Designing an antibody Fv against a KCTD9-like protein

An arginine at the very end of the target chain is the most distinctive residue of this site, reaching in between the antibody's VH and VL domains. The target is a BTB/POZ domain-containing KCTD9-like protein from Rhipicephalinae ticks, possibly just one domain of it. All structures and binding outcomes here come from computation, not experiment.

Target: MMYADLKGADLRSCKMGDPDGPLAWNADLSWANLTDAIMDESVLYGVNFRYATLTNASLQNCDLRHAVLGNADVLDCKLSGSDMRGVDLRR

Starting design: VH: QVQLQQSGAELVKPGASVKLSCKASGYFYDEDVLYWVKQRPGQGLEWIGEIFVRDGRKNFNEKFKSKATLTVDKSSSTAYMQLSSLTSEDSAVYYCTRSNDEEYWGQGTLVTVSA VL: DIQMTQSPASLSVSVGETVTITCRASENILGALAWYQQKQGKSPQLLVYAADELDDGVPSRFSGSGSGTQYSLKINSLQSEDFGSYYCQHYLSRPETFGGGTKLEIK

Folding the sequences together gives this model.
């Protein structure tokens, strides 16, 4: 999914990570365009968002634990109800 | 240890352009992000803009969009910022930075715009 | 753009005192905040990233804290080498902006 063009995509209730597995599956959305994407109620545990554009994206009620956000653009992103424990904000 | 070496001081006339360089001690990696900062004498820091090494994507502070041009030459491990249509408001020290998990700052380049 | 409001603009203190500098973001920055120290005539140096993570080699008398829109840098038992200017910067979104700075002077 690196470089994915997902602008405005409807990705509600997707599963892109597995918090119960030993790093078995974590999506790579680095460099992705997620502008205006709807990802509400998704499992995004450990997802790599480095260099991604999340402007205006909706990630409400997500599992975002250990997601990586270095050099991402998170302008006006909707995050209410999401679990962000362990999010990596190193640039 | 010197990770980023910036070009020397510039004394330039109003209306001219100047091209500042920022050379890495090693190679630029695809994951590097280079951003530039302006500091006028006795003033704070202003984020100018950035360039991503992998694909050349750029983001600018709106204030500097028409003032600054950013490029990267991977073969020489050098980033550049050109400042155009110089005025006295452009007299400042300009810093480059390099980030990829760690962040490094150059020593700064003084630009003085004088008639 | 996210604005960073930093206070105080200047502070006159003695060695050994404890100092707190604050930054307020105009909107939630989710802890994507860095603190820099700049000594006179030198380039800025990173002290803290992710609101509360000390950069390697930074003395433990420095600490960052905060969440949402409110963030602080604390310097315990100030040393003579700590005088200079301090800046916060958010990096949640583009453009990344700096606070106006705090000049820390010897009393």
């Amino acid at each position: 999914m690196m470089y994915a063009d997902l602008k405005g995509a409807d990705l509600r209730s997707c599963k892109m990570g597995d918090p119960d597995g030993p790093l078995a599956w974590n999506a790579d959305l680095s460099w992705a365009n997620l502008t205006d994407a709807i990802m509400d109620e998704s499992v995004l545990y450990g997802v790599n968002f480095r260099y991604a554009t999340l402007t205006n994206a909706s990630l409400q009620n997500c599992d975002l634990r250990h997601a990586v956000l270095g050099n991402a653009d998170v302008l006006d992103c909707k995050l209410s109800g999401s679990d962000m424990r362990g999010v990596d904000l190193r640039r | 240890q010197v990770q980023l070496q910036q070009s020397g001081a510039e004394l330039v006339k109003p209306g001219a352009s100047v091209k500042l360089s920022c050379k890495a001690s090693g190679y630029f990696y695809d994951e590097d992000v280079l951003y530039w900062v302006k500091q006028r004498p006795g003033q704070g820091l202003e984020w100018i803009g950035e360039i991503f090494v992998r694909d050349g994507r750029k983001n600018f502070n709106e204030k500097f969009k028409s003032k600054a041009t950013l490029t990267v030459d991977k073969s020489s491990s050098t980033a550049y910022m050109q400042l155009s249509s110089l005025t006295s408001e452009d007299s400042a020290v300009y810093y480059c930075t390099r980030s990829n998990d760690e962040e490094y700052w150059g020593q700064g380049t003084l630009v003085t715009v004088s008639a | 753009d996210i604005q960073m409001t930093q206070s105080p603009a200047s502070l006159s203190v003695s060695v050994g005192e404890t100092v707190t500098i604050t930054c307020r973001a105009s909107e939630n920055i989710l802890g994507a905040l860095a603190w820099y120290q700049q000594k006179q005539g030198k380039s800025p140096q990173l002290l803290v990233y992710a609101a509360d993570e000390l950069d390697d080699g930074v003395p433990s008398r420095f600490s960052g804290s905060g969440s949402g829109t409110q963030y602080s840098l604390k310097i315990n038992s100030l040393q003579s080498e700590d005088f200079g200017s301090y800046y916060c910067q958010h990096y949640l979104s583009r453009p990344e902006t700096f606070g106006g700075g705090t000049k820390l002077e010897i009393k």

Numbering is sequential along each chain. Binder residues carry a VH or VL label, and unlabelled residues belong to the target. Each variant is built on, and compared with, the best design so far, called the parent sequence.

1. The edits are VH E31D and VL L30I. VH Glu31 lies against Tyr51 and forms a backbone hydrogen bond with it, while VL Leu30 rests on Leu79. Predicted binding is stronger, and both edits enter the parent sequence. The new residues keep the same partners. Elsewhere, VH Tyr35 and VL Gln89 gain hydrogen bonds to Arg91, and VL Arg94 loses one to Asp73. A small shift that seats Arg91 better may explain the gain, but neither edit can be credited alone.

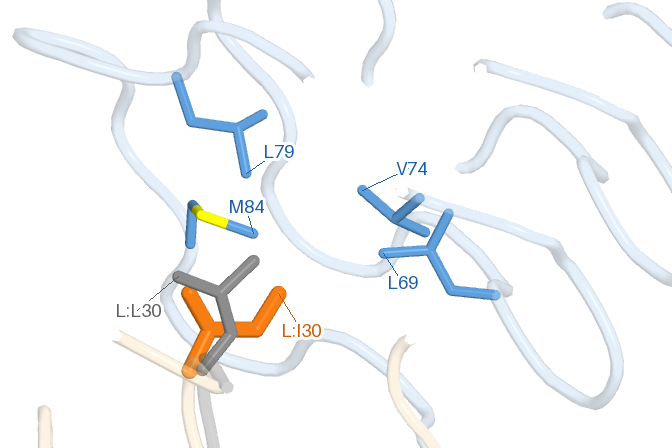
VL L30I near Val74, Leu79 and Met84, with the old side chain gray, the new one orange and target residues blue. Each close-up shows one of several predicted models, with close polar atoms joined by dashes; a bond that most other predictions lack is treated as absent in the text.

2. VH D55G removes a CDR-H2 side chain that touches Trp31, and VL G31A adds a methyl where glycine only grazes Leu89. The pair is expected to hurt, so the parent sequence stands. VH Gly55 has no lasting contact, and VL Ala31 gets no better hold on Leu89. The likely cost is less cover for the tryptophan ring, with nothing gained in return.

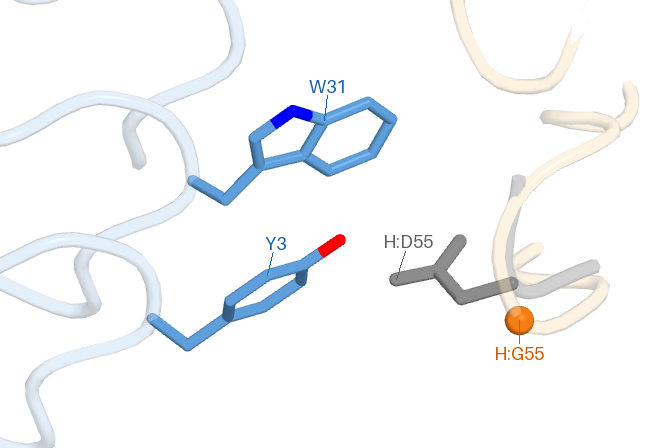
VH D55G beside Tyr3 and Trp31.

3. Next come VL Y49D and R94V. The framework residue VL Tyr49 packs against Arg90 and hydrogen bonds to it, while VL Arg94 bonds to the backbone of Asn71 and Ala72. This variant is far inferior by the score and is dropped. No reliable pose emerges, so any explanation rests on the parent. Aspartate suits an arginine in charge but lacks tyrosine's reach and flat face, and a valine side chain cannot donate hydrogen bonds.

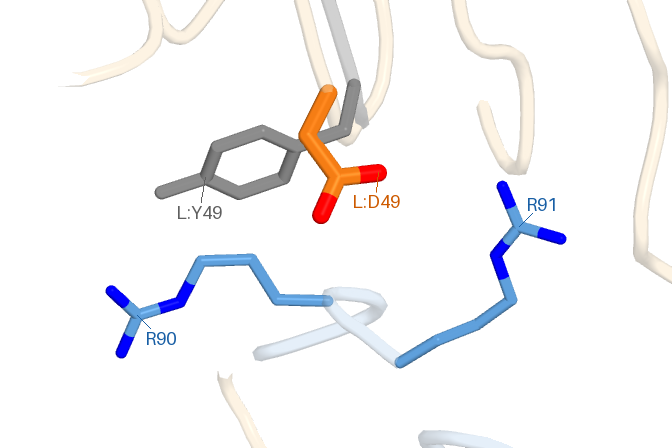
VL Y49D with Arg90 and Arg91.

4. VH V33Q replaces a small hydrophobe touching Tyr51 and Asn71. VH R57Y replaces an arginine that lies against Trp31 and hydrogen bonds to Thr53 and the Tyr51 backbone. Predicted binding is much weaker, and neither edit is kept. The complex cannot be modelled with confidence. Glutamine may crowd a snug spot, and a rigid tyrosine probably cannot reproduce arginine's bonds.

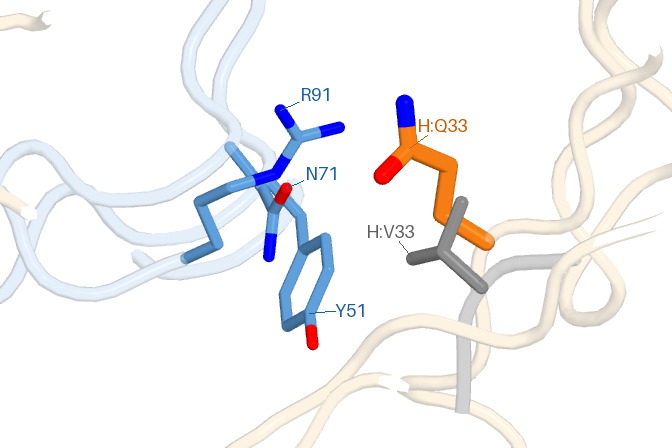
VH V33Q among Tyr51, Asn71 and Arg91.

5. VL I30L restores the original leucine at the Leu79 contact. It comes with VL L92M, in a CDR-L3 residue that touches Val74 and pairs with its backbone. The variant is inferior by the score and is set aside. VL Leu30 now also reaches Val74, and VL Met92 keeps its contacts while adding Leu75. These contacts do not explain the decline, though they show that touching more residues need not improve a prediction.

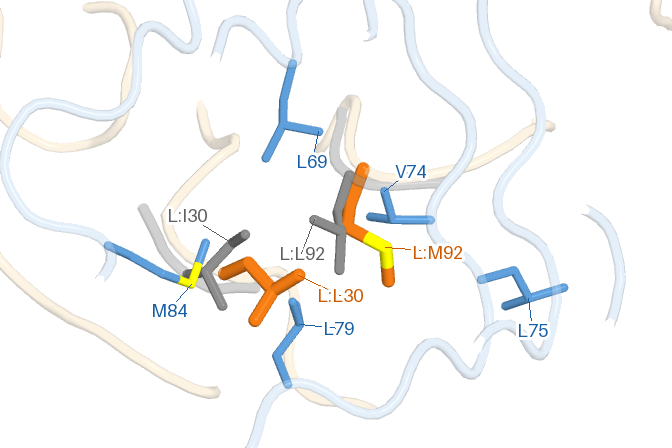
VL L92M and I30L around Val74, Leu75 and Leu79.

6. This variant combines VL S93Y, where serine sits against Leu75, with VL E96I, where glutamate forms a salt bridge with Arg91. Together they are expected to hurt badly, and both are discarded. The model finds no dependable pose. Isoleucine presumably leaves Arg91 short of a countercharge, and tyrosine may be too large for its slot.

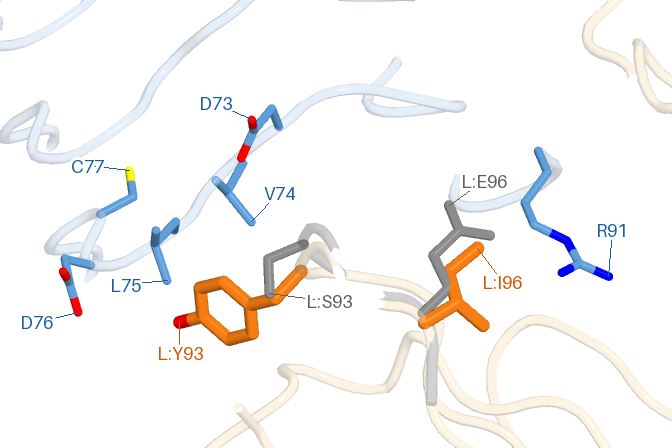
VL S93Y and E96I with Val74, Leu75 and Arg91.

7. VH D55E lengthens the acid touching Trp31, and VL L92M again alters the partner of Val74. Predicted binding weakens, leaving the parent sequence unchanged. VL Met92 holds Val74, but VH Glu55 leaves Trp31 and only brushes Tyr3. VH Asp31 trades Tyr51 for Trp31, VH Ser99 bonds to Tyr51, and VH Tyr35 stops packing on Arg91. The VH loops seem to settle less favorably, although the methionine, shared with variant 5, could also contribute.

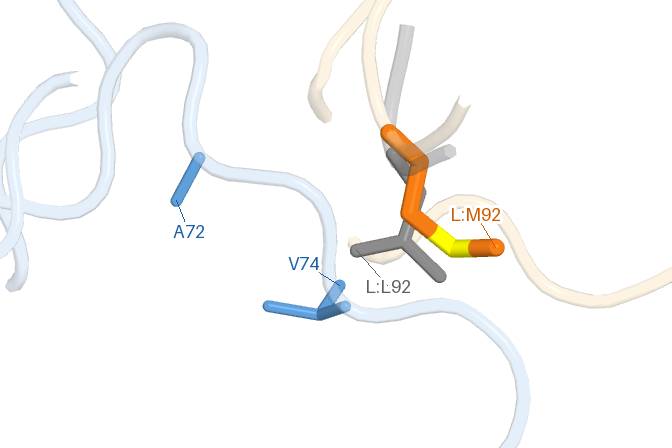
VL L92M next to Ala72 and Val74.

8. VH D31E returns to glutamate at the Tyr51 contact, and VH R54F swaps the arginine lying on Tyr3 and Trp31 for a ring. By the score the result is far inferior, and it is not retained. VH Glu31 moves over to Tyr3 and Trp31, while VH Phe54 touches only Tyr3. Despite new contacts elsewhere, VH Arg57 loses its Tyr51 bond and VH Asp101 its packing on Arg90. Since glutamate held Tyr51 in the starting design, losing an arginine that can stack on aromatic rings is the likelier cause.

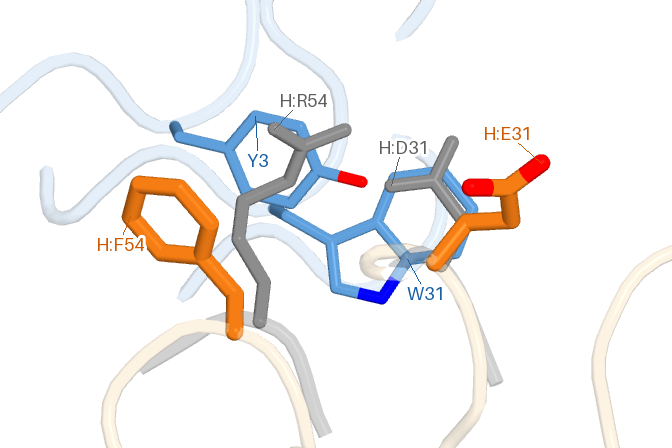
VH D31E and R54F near Tyr3 and Trp31, with the old binder laid onto the new pose.

9. The edits are VH Y35E and R54V. VH Tyr35 packs against and hydrogen bonds to Arg91, and VH Arg54 covers Tyr3 and Trp31. Predicted binding is far weaker, so the parent sequence stays. There is no trustworthy pose to inspect. Valine is probably too short to span the aromatic pair, and glutamate may add surplus charge where VH Glu103 and VL Glu96 already serve Arg91.

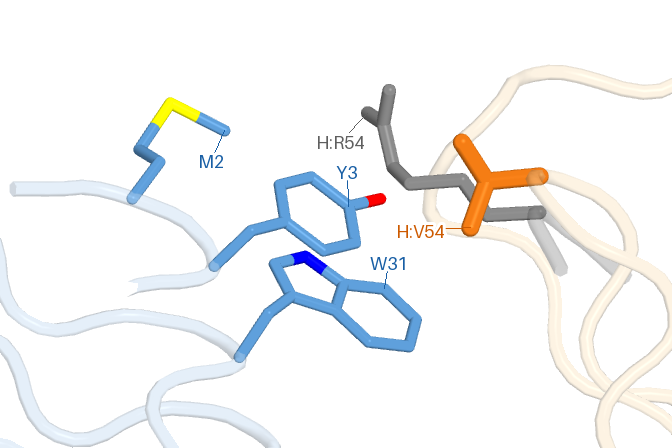
VH R54V facing Met2, Tyr3 and Trp31.

10. VH Y35F removes the hydroxyl that bonds to Arg91, and VL S93Y again enlarges the serine beside Leu75. The combination is expected to hurt greatly and is rejected. VH Phe35 still packs on Arg91, while VL Tyr93 moves onto Val74. VL Leu92 loses its backbone bond to Val74, VL Ile30 leaves Leu79, and VL Glu27 draws away from the like-charged Asp76. This suggests that the bulky ring pries VL off the target, though the missing hydroxyl may matter too.

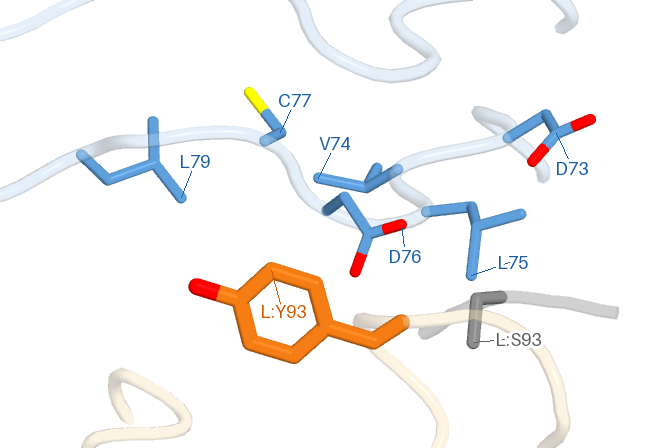
VL S93Y with Val74, Leu75, Asp76 and Leu79.

11. VL Y49N and R94Q put neutral amides in place of the tyrosine on Arg90 and the arginine bonded to the Asn71 and Ala72 backbone. The variant is much inferior by the score and goes no further. As in variant 3, the pose is too uncertain to read. Polarity alone seems insufficient: one or both positions probably need the original reach, along with the ring or the positive charge.

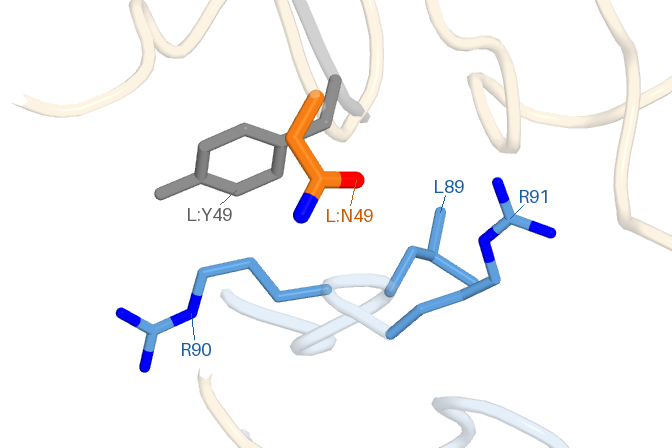
VL Y49N near Leu89, Arg90 and Arg91.

12. VL G31L enlarges the glycine skimming Leu89, and VL L92Y enlarges the leucine paired with Val74. Predicted binding falls steeply, and neither edit is carried forward. No convincing complex is modelled. Added bulk at either position could keep the VL Leu92 backbone from reaching Val74.

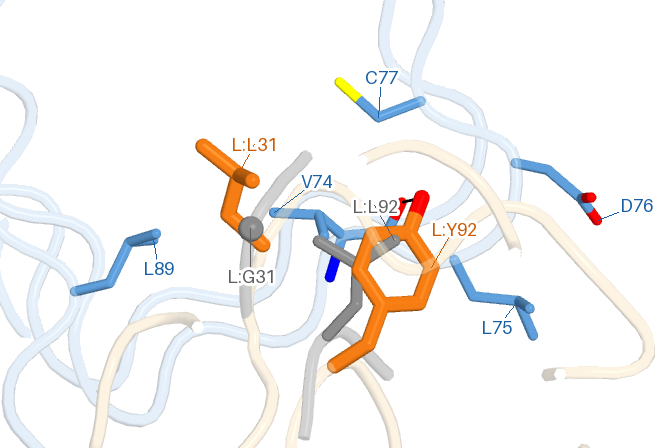
VL L92Y and G31L with Val74, Leu75 and Leu89.

13. VH Y29F alters a residue with no persistent target contact. VL Y91S shrinks a tyrosine that lies against Leu89 and Arg91 and hydrogen bonds to the Leu89 backbone. These edits are expected to hurt severely, so the parent sequence remains. VH Phe29 stays uninvolved, VL Ser91 retains only Arg91, and VH Asp101 no longer packs on Arg90. The serine is the likelier culprit, being too short to grip Leu89.

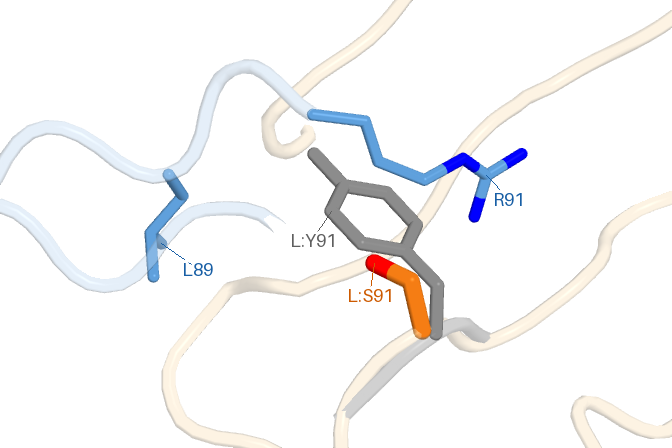
VL Y91S beside Leu89 and Arg91.

14. VH D55S changes the Trp31 contact, and VH N100W replaces a CDR-H3 asparagine that lightly touches Arg50, Tyr51 and Arg91. Predicted binding is much weaker, and the pair is abandoned. VH Ser55 makes no stable contact. VH Trp100 reaches Trp31, but VH Asp101 loses its Arg50 salt bridge and Arg90 packing, and VH Tyr35 its packing on Arg91. The large ring appears to gain its contact by displacing more useful ones.

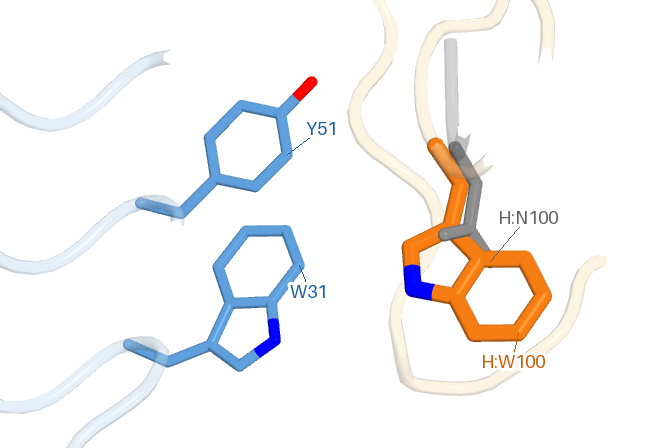
VH N100W near Trp31 and Tyr51, with the old binder laid onto the new pose.

15. VH S99T adds a methyl to a serine that grazes Asn71 and Arg91, and VL S93G removes the side chain against Leu75. This variant is superior by the score and becomes the parent sequence. VH Thr99 just brushes Asn71, and VL Gly93 lies lightly along Asp73, Val74 and Leu75. VL Ile2 now packs on Leu75, while VH Tyr35 loses contact with Arg91. Glycine may let VL settle closer, consistent with both VL S93Y variants, but its effect is not separated from the threonine's.

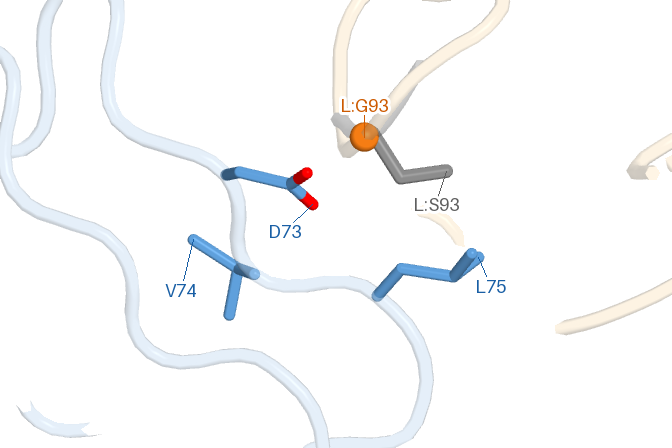
VL S93G alongside Asp73, Val74 and Leu75.

The best design overall carries VH E31D and S99T with VL L30I and S93G. Its predicted binding is far stronger than the starting design's, and its interface is modelled with confidence.

Final design: VH: QVQLQQSGAELVKPGASVKLSCKASGYFYDDDVLYWVKQRPGQGLEWIGEIFVRDGRKNFNEKFKSKATLTVDKSSSTAYMQLSSLTSEDSAVYYCTRTNDEEYWGQGTLVTVSA VL: DIQMTQSPASLSVSVGETVTITCRASENIIGALAWYQQKQGKSPQLLVYAADELDDGVPSRFSGSGSGTQYSLKINSLQSEDFGSYYCQHYLGRPETFGGGTKLEIK

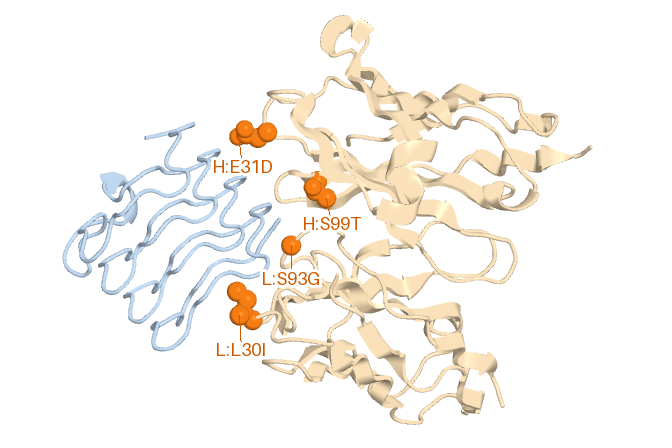
The whole final complex, with the target pale blue, the binder pale orange and side chains that differ from the start as orange spheres.

The predictions favor a binder that surrounds the target's terminal arginine with acids and hydrogen-bonding groups. VH Glu103 and VL Glu96 form salt bridges with Arg91, supported by VL Tyr36 and Gln89, while VH Asp101 pairs with Arg50 and holds the backbone near the terminus. Tyrosines at VL 49 and 91 suit Arg90 and Leu89. Around Tyr3, Trp31 and Tyr51, the preferred set is VH Asp31, Val33, Phe52, Arg54, Asp55 and Arg57. Along Asn71 to Leu79, it is VL Arg94 for backbone bonds, compact hydrophobes at VL 30 and 92, and glycine at VL 93.

Because edits came in pairs, these single-position preferences are inferences. The predictions argue against extra bulk at VL 31, 92 and 93 or VH 100, against shortening the contacting arginines and VL tyrosines, and against removing an acid from Arg91.